# A minibinder against an Actinomycetota universal stress protein

The target is a universal stress protein from Actinomycetota, or possibly one domain of it. Its site spans helix, strand and loop residues.

Target sequence: MAAKAKILVVANRTAESPELLEALRTRTIRGPCEFTLLIPATPHGLAWAGDMHAGASEAEGHRKAFVDQLRNEGLDVHDVKVGDGDPLAAIQDECHFSDYDELIVSTLPLHVSKWLRVDLPRKARAATGLPVDHVVASESSALNT

Starting minibinder, 89 residues: NPSGRIVHIEVSRARFIRLYEYGREIREQLERAKDSPEERERLIREMRDKLETYFASNKRYLSPDEVDRLTESFLNLDFSGVRVRFTDN

Predicted structure:
């Protein structure tokens, strides 16, 4: 049996999108893996992740509920973490202290995604040396999530 | 007096939390290795190297004594010898 792959999933507003959930399910089917979700605390990200970054205690309950929700969907989620507001720095920090086999970078489409405009998937691959799978969520899905 | 030598670091809150979590991970490994002095020494060397290289990659070049103090602070959760400035204030 192959060893369980450790996968770092980087998302902001798209963290709860159906496109990301489908990508994680598809990856799970291909072989044993565990996910760690990393949400950079940006001004335009998930509200509860920004609240955790600012130290709001009620946001921890939201994070735990989200972890439980993903596990109830059948995903092997190790943790959901809030990282530095600069997504490349957040990725580099996490990969510096933990070993990962793969990256999944989840973004909005190019016309609205700052992460795509600064070429985050390519920069993350260059900085970490890890394979990167890029998942694009629809703008309407992310706004509704 | 260890408190007479304050280590100054400058990090975002998220980065500080990640360092704290890393310290917890190492403490857990040290507990599992409580009967192996060799593995415990290896884990501490690993932590020192990770901290030194982490700060060096951010242009903060820690002396050996500073690395030791930071390592002890995150392992023992005692920050009396460390001054943190949060960059996201």
């Amino acid at each position: 049996m192959a060893a369980k792959a450790k996968i770092l999933v980087v998302a902001n507003r798209t963290a709860e999108s159906p496109e990301l959930l489908e990508a994680l399910r598809t990856r799970t089917i291909r072989g044993p893996c565990e996910f760690t979700l990393l949400i950079p605390a940006t001004p335009h990200g998930l509200a509860w992740a920004g609240d955790m970054h600012a130290g709001a205690s009620e946001a921890e309950g939201h994070r735990k509920a989200f972890v439980d929700q993903l596990r109830n969907e059948g995903l092997d989620v190790h943790d959901v973490k809030v990282g530095d507001g600069d997504p490349l720095a957040a990725i580099q920090d996490e990969c510096h202290f933990s070993d990962y086999d793969e990256l999944i970078v989840s973004t909005l489409p190019l016309h609205v995604s700052k992460w795509l405009r600064v070429d985050l998937p390519r920069k993350a691959r260059a900085a970490t040396g890890l394979p990167v799978d890029h998942v694009v969520a629809s703008e309407s899905s992310a706004l509704n999530t | 007096n260890p408190s007479g030598r304050i280590v100054h670091i400058e990090v975002s809150r998220a980065r500080f939390i990640r360092l704290y979590e890393y310290g917890r991970e190492i403490r857990e490994q040290l507990e599992r290795a409580k009967d192996s002095p060799e593995e415990r020494e290896r884990l501490i060397r690993e932590m020192r190297d990770k901290l030194e290289t982490y700060f060096a990659s951010n242009k903060r070049y820690l002396s050996p004594d500073e690395v030791d103090r930071l390592t002890e602070s995150f392992l023992n959760l005692d920050f009396s010898g460390v001054r943190v400035r949060f960059t996201d204030n």

On the target, the site included H96 and F97, the acidic D93 and E94, a stretch from D79 to D84 containing K81, and H53. The binder approached it mainly with helices 1 and 2. All structures here were predicted, and every verdict on binding was computed from them rather than measured.

## The helical face around target H96 and F97

The first mutant, K to T at position 50 with T to L at position 53, was set against the starting design, and its predicted binding was far inferior. Binder K50 had made backbone hydrogen bonds with target H96, which binder T53 only grazed. The mutant could not be placed reliably. Branched threonine suits helices poorly and may have disturbed that backbone geometry.

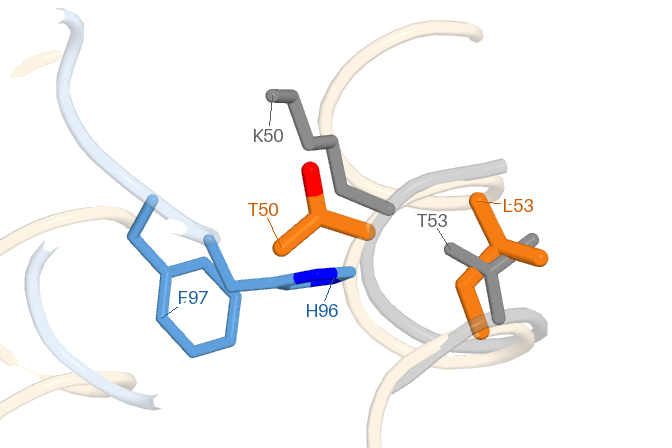
K to T at position 50 and T to L at position 53, overlaid on the earlier pose near H96 and F97, with old side chains gray, new ones orange and target residues blue. Dashes in these pictures mark polar contacts in a single prediction; the discussion ignores those that don't recur across predictions.

The predicted affinity conferred by R to Y at position 18 and Y to P at position 54 trailed far behind that of the running best. Binder R18 had paired with target E94, hydrogen-bonded to S98 and lain against F97, while binder Y54 had hydrogen-bonded to D93 and H96 and rested on F97. No dependable pose emerged. Tyrosine lacks arginine's charge, and proline probably disrupted helix 2.

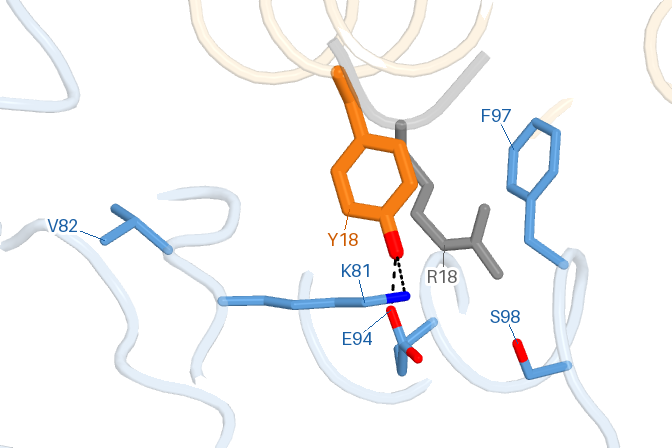
R to Y at position 18, with target K81, E94, F97 and S98.

Next to the running best, the mutant with E to R at position 21, K to R at position 50 and T to V at position 71 was predicted to bind worse. Its placement was uncertain. Binder T71 had made no lasting contact, but the other substitutions may have put a positive charge beside target K81 and a bulkier group against H96.

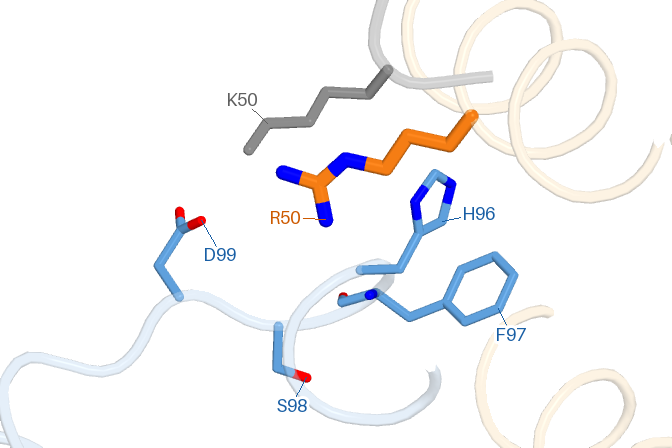
K to R at position 50, with target H96, F97, S98 and D99.

The binder bearing S to G at position 12, E to S at position 25 and Y to N at position 54 was expected to stick far less well than the running best, and had no trustworthy pose. Glycine removed the hydroxyl from a residue that had hydrogen-bonded to target D84, and asparagine was probably too small to cover D93, H96 and F97 as tyrosine had. Binder E25 had been marginal to the interface.

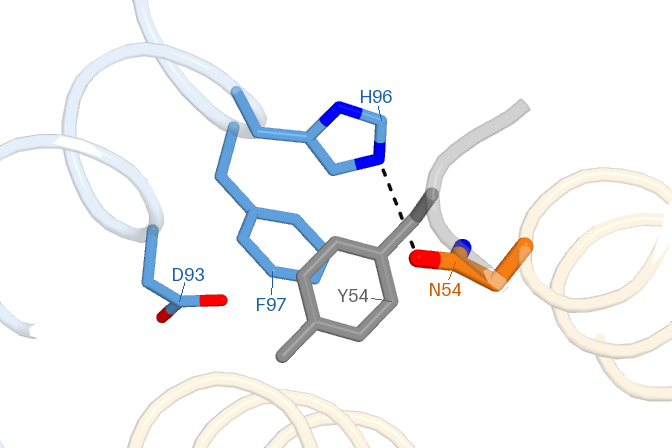
Y to N at position 54, with target D93, H96 and F97.

## The stretch from target K81 to D84

In models of the complex, the mutant with S to T at position 12 and A to L at position 14 bound more favorably than the running best, and replaced it. Threonine kept the hydrogen bond to target D84. Where alanine had touched only target G83, leucine also reached H53 and D84. Glycine leaves room for a neighbor's side chain, and filling that room plausibly helped, though the substitutions were not tested apart.

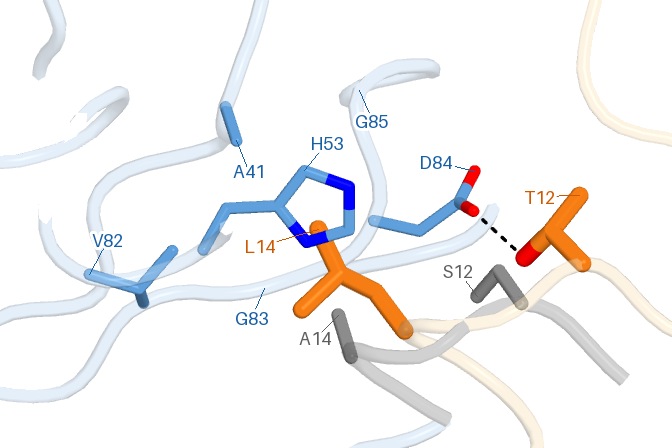
A to L at position 14 and S to T at position 12, with target H53, G83 and D84.

When I to N at position 17 with R to E at position 83 was set against the running best, its predicted binding was superior, and both substitutions were kept. Neither binder position held a steady contact before or after. However, binder E21 gained a salt bridge to target K81, so the benefit may have been indirect.

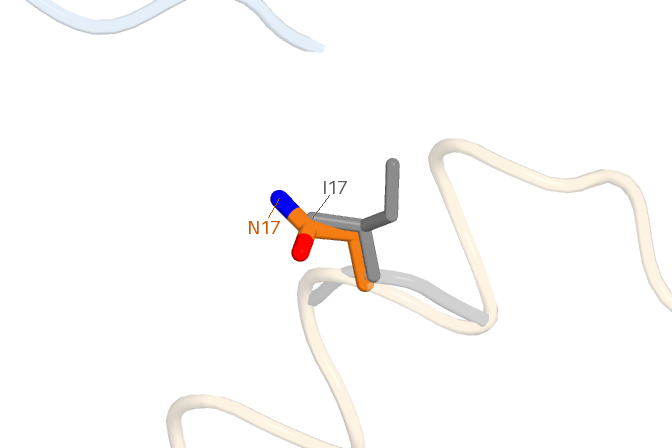
I to N at position 17, with no target residue near enough to draw.

The computed affinity conferred by L to V at position 14 and E to I at position 21 fell far short of the running best's, and the binder's position became unclear. Valine has less reach than the leucine that had met target H53, G83 and D84, and isoleucine cannot pair with K81. Either loss could have been responsible.

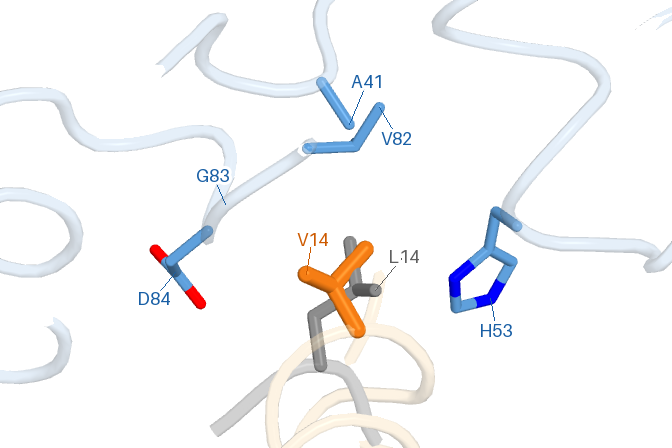
L to V at position 14, with target H53, V82, G83 and D84.

## Helix 2 and the following loop

Next to the running best, the mutant with M to A at position 47, S to K at position 57 and R to Q at position 60 bound better in the prediction, and all three were carried forward. None of the old residues had steadily touched the target. Of the new ones, only K57 brushed target H96, too little to explain the gain.

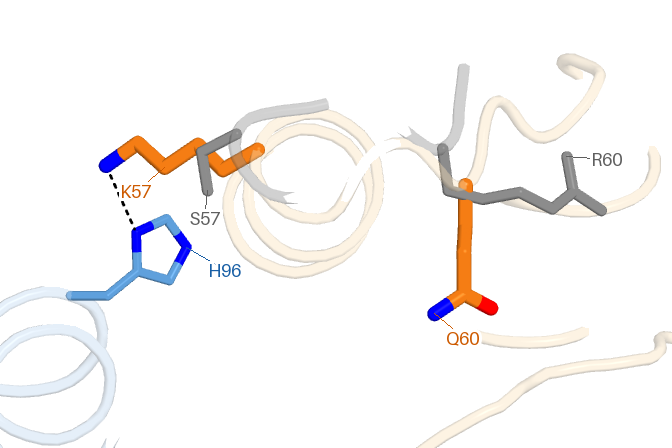
S to K at position 57 and R to Q at position 60, with target H96.

## Helix 1 and the target's charged residues

The binder bearing E to D at both positions 21 and 25 was predicted to stick far more weakly than the running best. Binder E21 had bridged to target K81, despite the like charge of nearby D79, and E25 had skimmed F97 and S98. Neither aspartate kept a steady contact, and binder R15 lost the packing it had by now made on target A89. Charge was unchanged, so reach probably mattered.

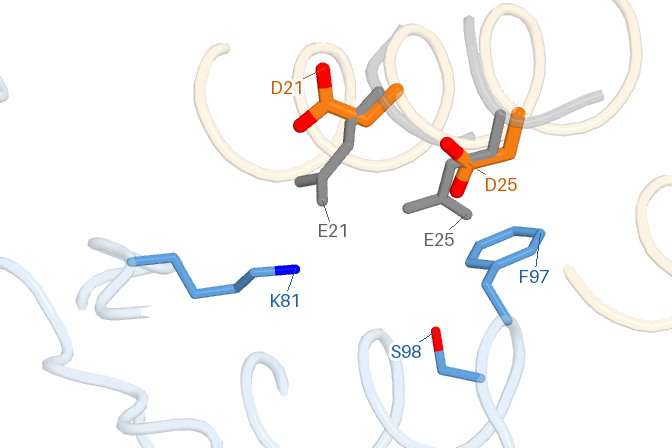
E to D at positions 21 and 25, with target K81, F97 and S98.

In the modelled complex, R to L at position 15 with R to H at position 18 bound far less favorably than the running best, with no well-defined pose. The arginines had formed salt bridges to target D93 and E94, respectively. Leucine is uncharged and histidine is short and mostly neutral, so both acids likely lost their partners.

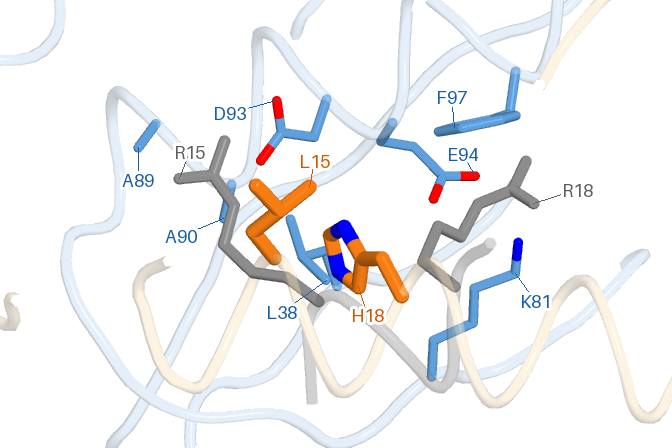
R to H at position 18 and R to L at position 15, with target A89, D93, E94 and F97.

The mutant with L to Y at position 14 and E to V at position 21 was compared with the running best, and its predicted binding was far inferior. Tyrosine kept leucine's contacts, added target A41 and hydrogen-bonded to the backbone of H53. Valine gave up the K81 salt bridge, and binder R15 moved its packing from target A89 to D93. The extra contacts may have failed to offset the lost charge pair, or the ring may itself have fitted poorly.

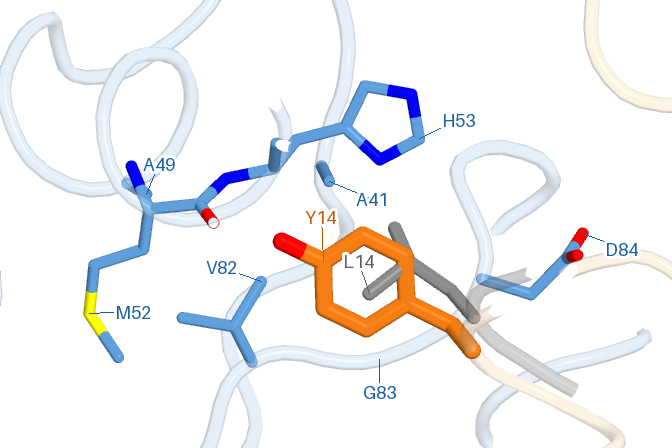
L to Y at position 14, with target A41, H53, V82, G83 and D84.

The expected affinity conferred by R to P at position 15, R to E at position 18 and Y to F at position 22 lay far below that of the running best. No convincing pose was found. Proline probably strained helix 1 besides removing the partner of target D93, and glutamate would repel E94. Phenylalanine retained the ring that had met target F97, but its own effect could not be judged.

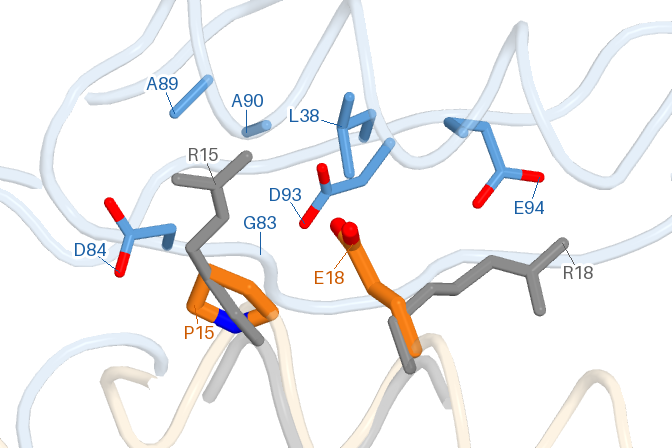
R to E at position 18 and R to P at position 15, overlaid on the earlier pose near target D84, A89, D93 and E94.

Next to the running best, the mutant with R to S at position 18 and E to D at position 21 was modelled as binding far worse, and its pose was unresolved. Both side chains became shorter, which presumably cost the salt bridges to target E94 and K81, along with arginine's hold on F97 and S98.

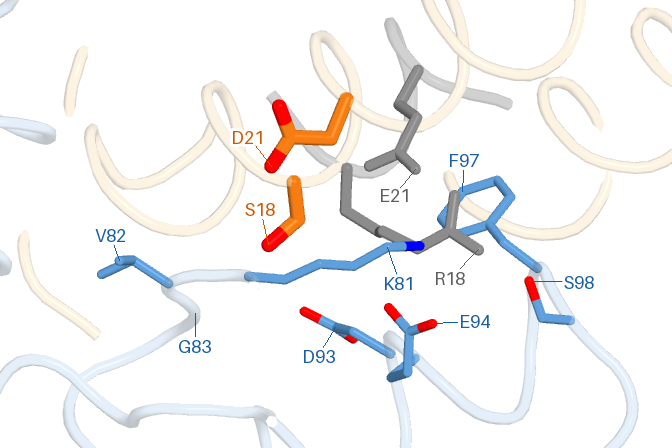
R to S at position 18 and E to D at position 21, with target K81, E94, F97 and S98.

## The rim and its neighboring residues

The binder bearing K to H at position 57 and D to N at position 88 was predicted to stick less well than the running best. Binder K57 had lightly touched target H96, and D88 target H53. Both contacts lapsed, as did the packing of binder R15 on A89, suggesting that even small changes at the rim could affect the fit.

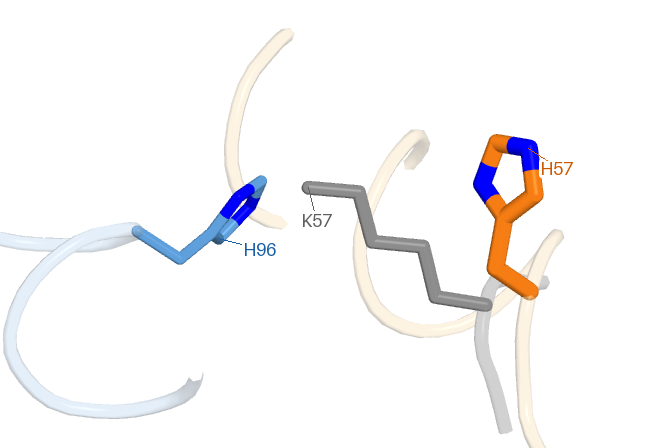
K to H at position 57, with target H96.

In models, E to N at position 21 with E to Q at position 25 bound far less favorably than the running best. Neither amide held onto the target, so the K81 salt bridge vanished, and binder R15 again left A89. Binder D88 gained a hydrogen bond to target H53, which apparently did not compensate.

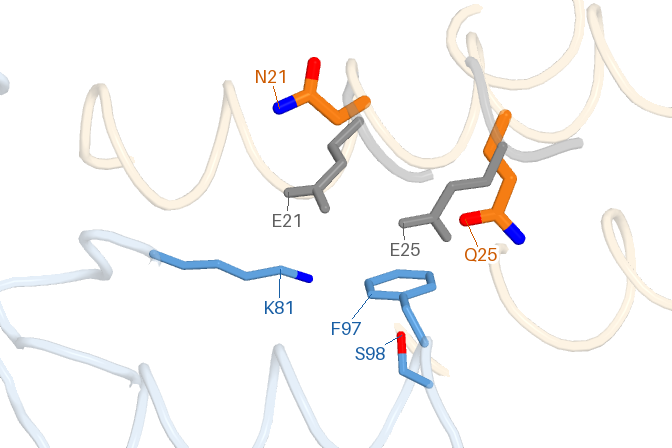
E to N at position 21 and E to Q at position 25, with target K81, F97 and S98.

A mutant combining T to D at position 12, R to Q at position 15 and E to D at position 21 was set against the running best, and its computed binding was far inferior. The hydrogen bond to target D84 disappeared, perhaps because two aspartates repel. Glutamine merely grazed target D93, and the K81 bridge was lost. The binder shifted, with L14 leaving target H53 for A89 and A90, and R18 settling against D93.

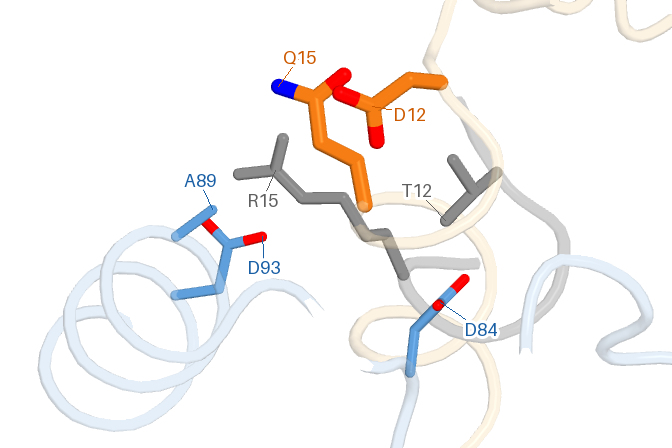
R to Q at position 15 and T to D at position 12, with target D84, A89 and D93.

The predicted affinity conferred by L to F at position 19 and E to D at position 21 trailed the running best's by a wide margin. Phenylalanine lay against target F97 as leucine had, but aspartate again missed K81 and binder R15 lost A89. The broken salt bridge was the likelier cause, though crowding by the ring was not excluded.

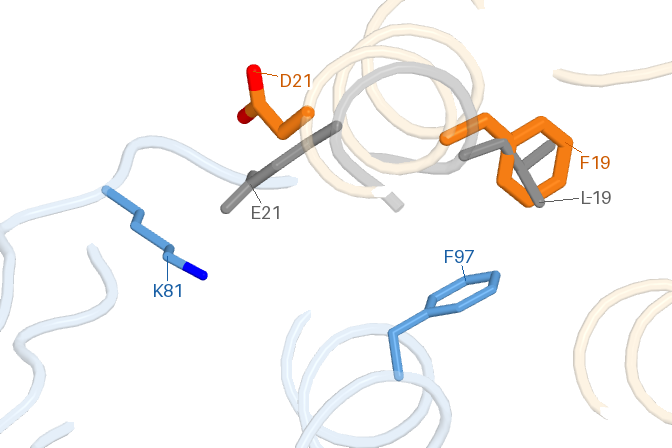
L to F at position 19 and E to D at position 21, with target K81 and F97.

Next to the running best, the mutant with Q to K at position 29 and L to F at position 51 was predicted to bind better, and both substitutions were kept. Neither position steadily contacted the target, before or after. Yet binder T53 gained a hydrogen bond to target H96 and binder K57 now packed against it, possibly because helix 2 sat differently.

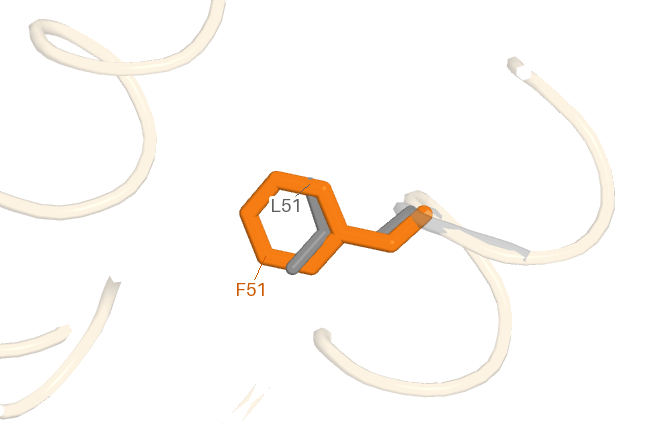
L to F at position 51, with no target residue near enough to draw.

## What this target wants from a binder

That last mutant was the best overall, with a confidently modelled interface and far better predicted binding than the starting design.

Final sequence: NPSGRIVHIEVTRLRFNRLYEYGREIREKLERAKDSPEERERLIREARDKFETYFAKNKQYLSPDEVDRLTESFLNLDFSGVEVRFTDN

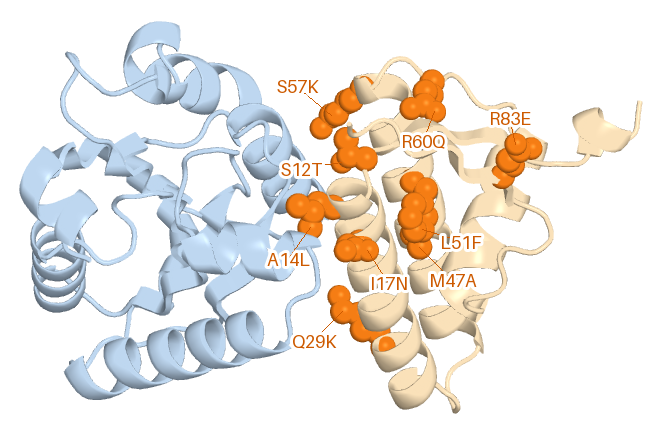
The final complex, with the target pale blue, the binder pale orange and side chains that differ from the start as orange spheres.

Substitutions always came in groups, so preferences at single positions are inferences. On helix 1, the predictions favored long, charged side chains: arginines at 15 and 18 for target D93 and E94, and glutamate at 21 for K81. They also favored a small hydroxyl residue at 12 for target D84, and leucine at 14 over H53 and V82 to D84.

Target F97 was covered by binder R18, L19, Y22, K50 and Y54, combining rings with aliphatic chains. The best model surrounded target H96 with binder K50, T53, Y54 and K57, and Y54 also hydrogen-bonded to D93. Changes outside the interface were worth trying, since some accompanied new contacts elsewhere.

The predictions argued against shortening, neutralizing or reversing the charges at 15, 18 and 21, even with a swap as mild as glutamate to aspartate. They also disfavored mutants with proline in the contacting helices, a replacement for K50, a small residue at 54, or an acid facing target D84 or E94.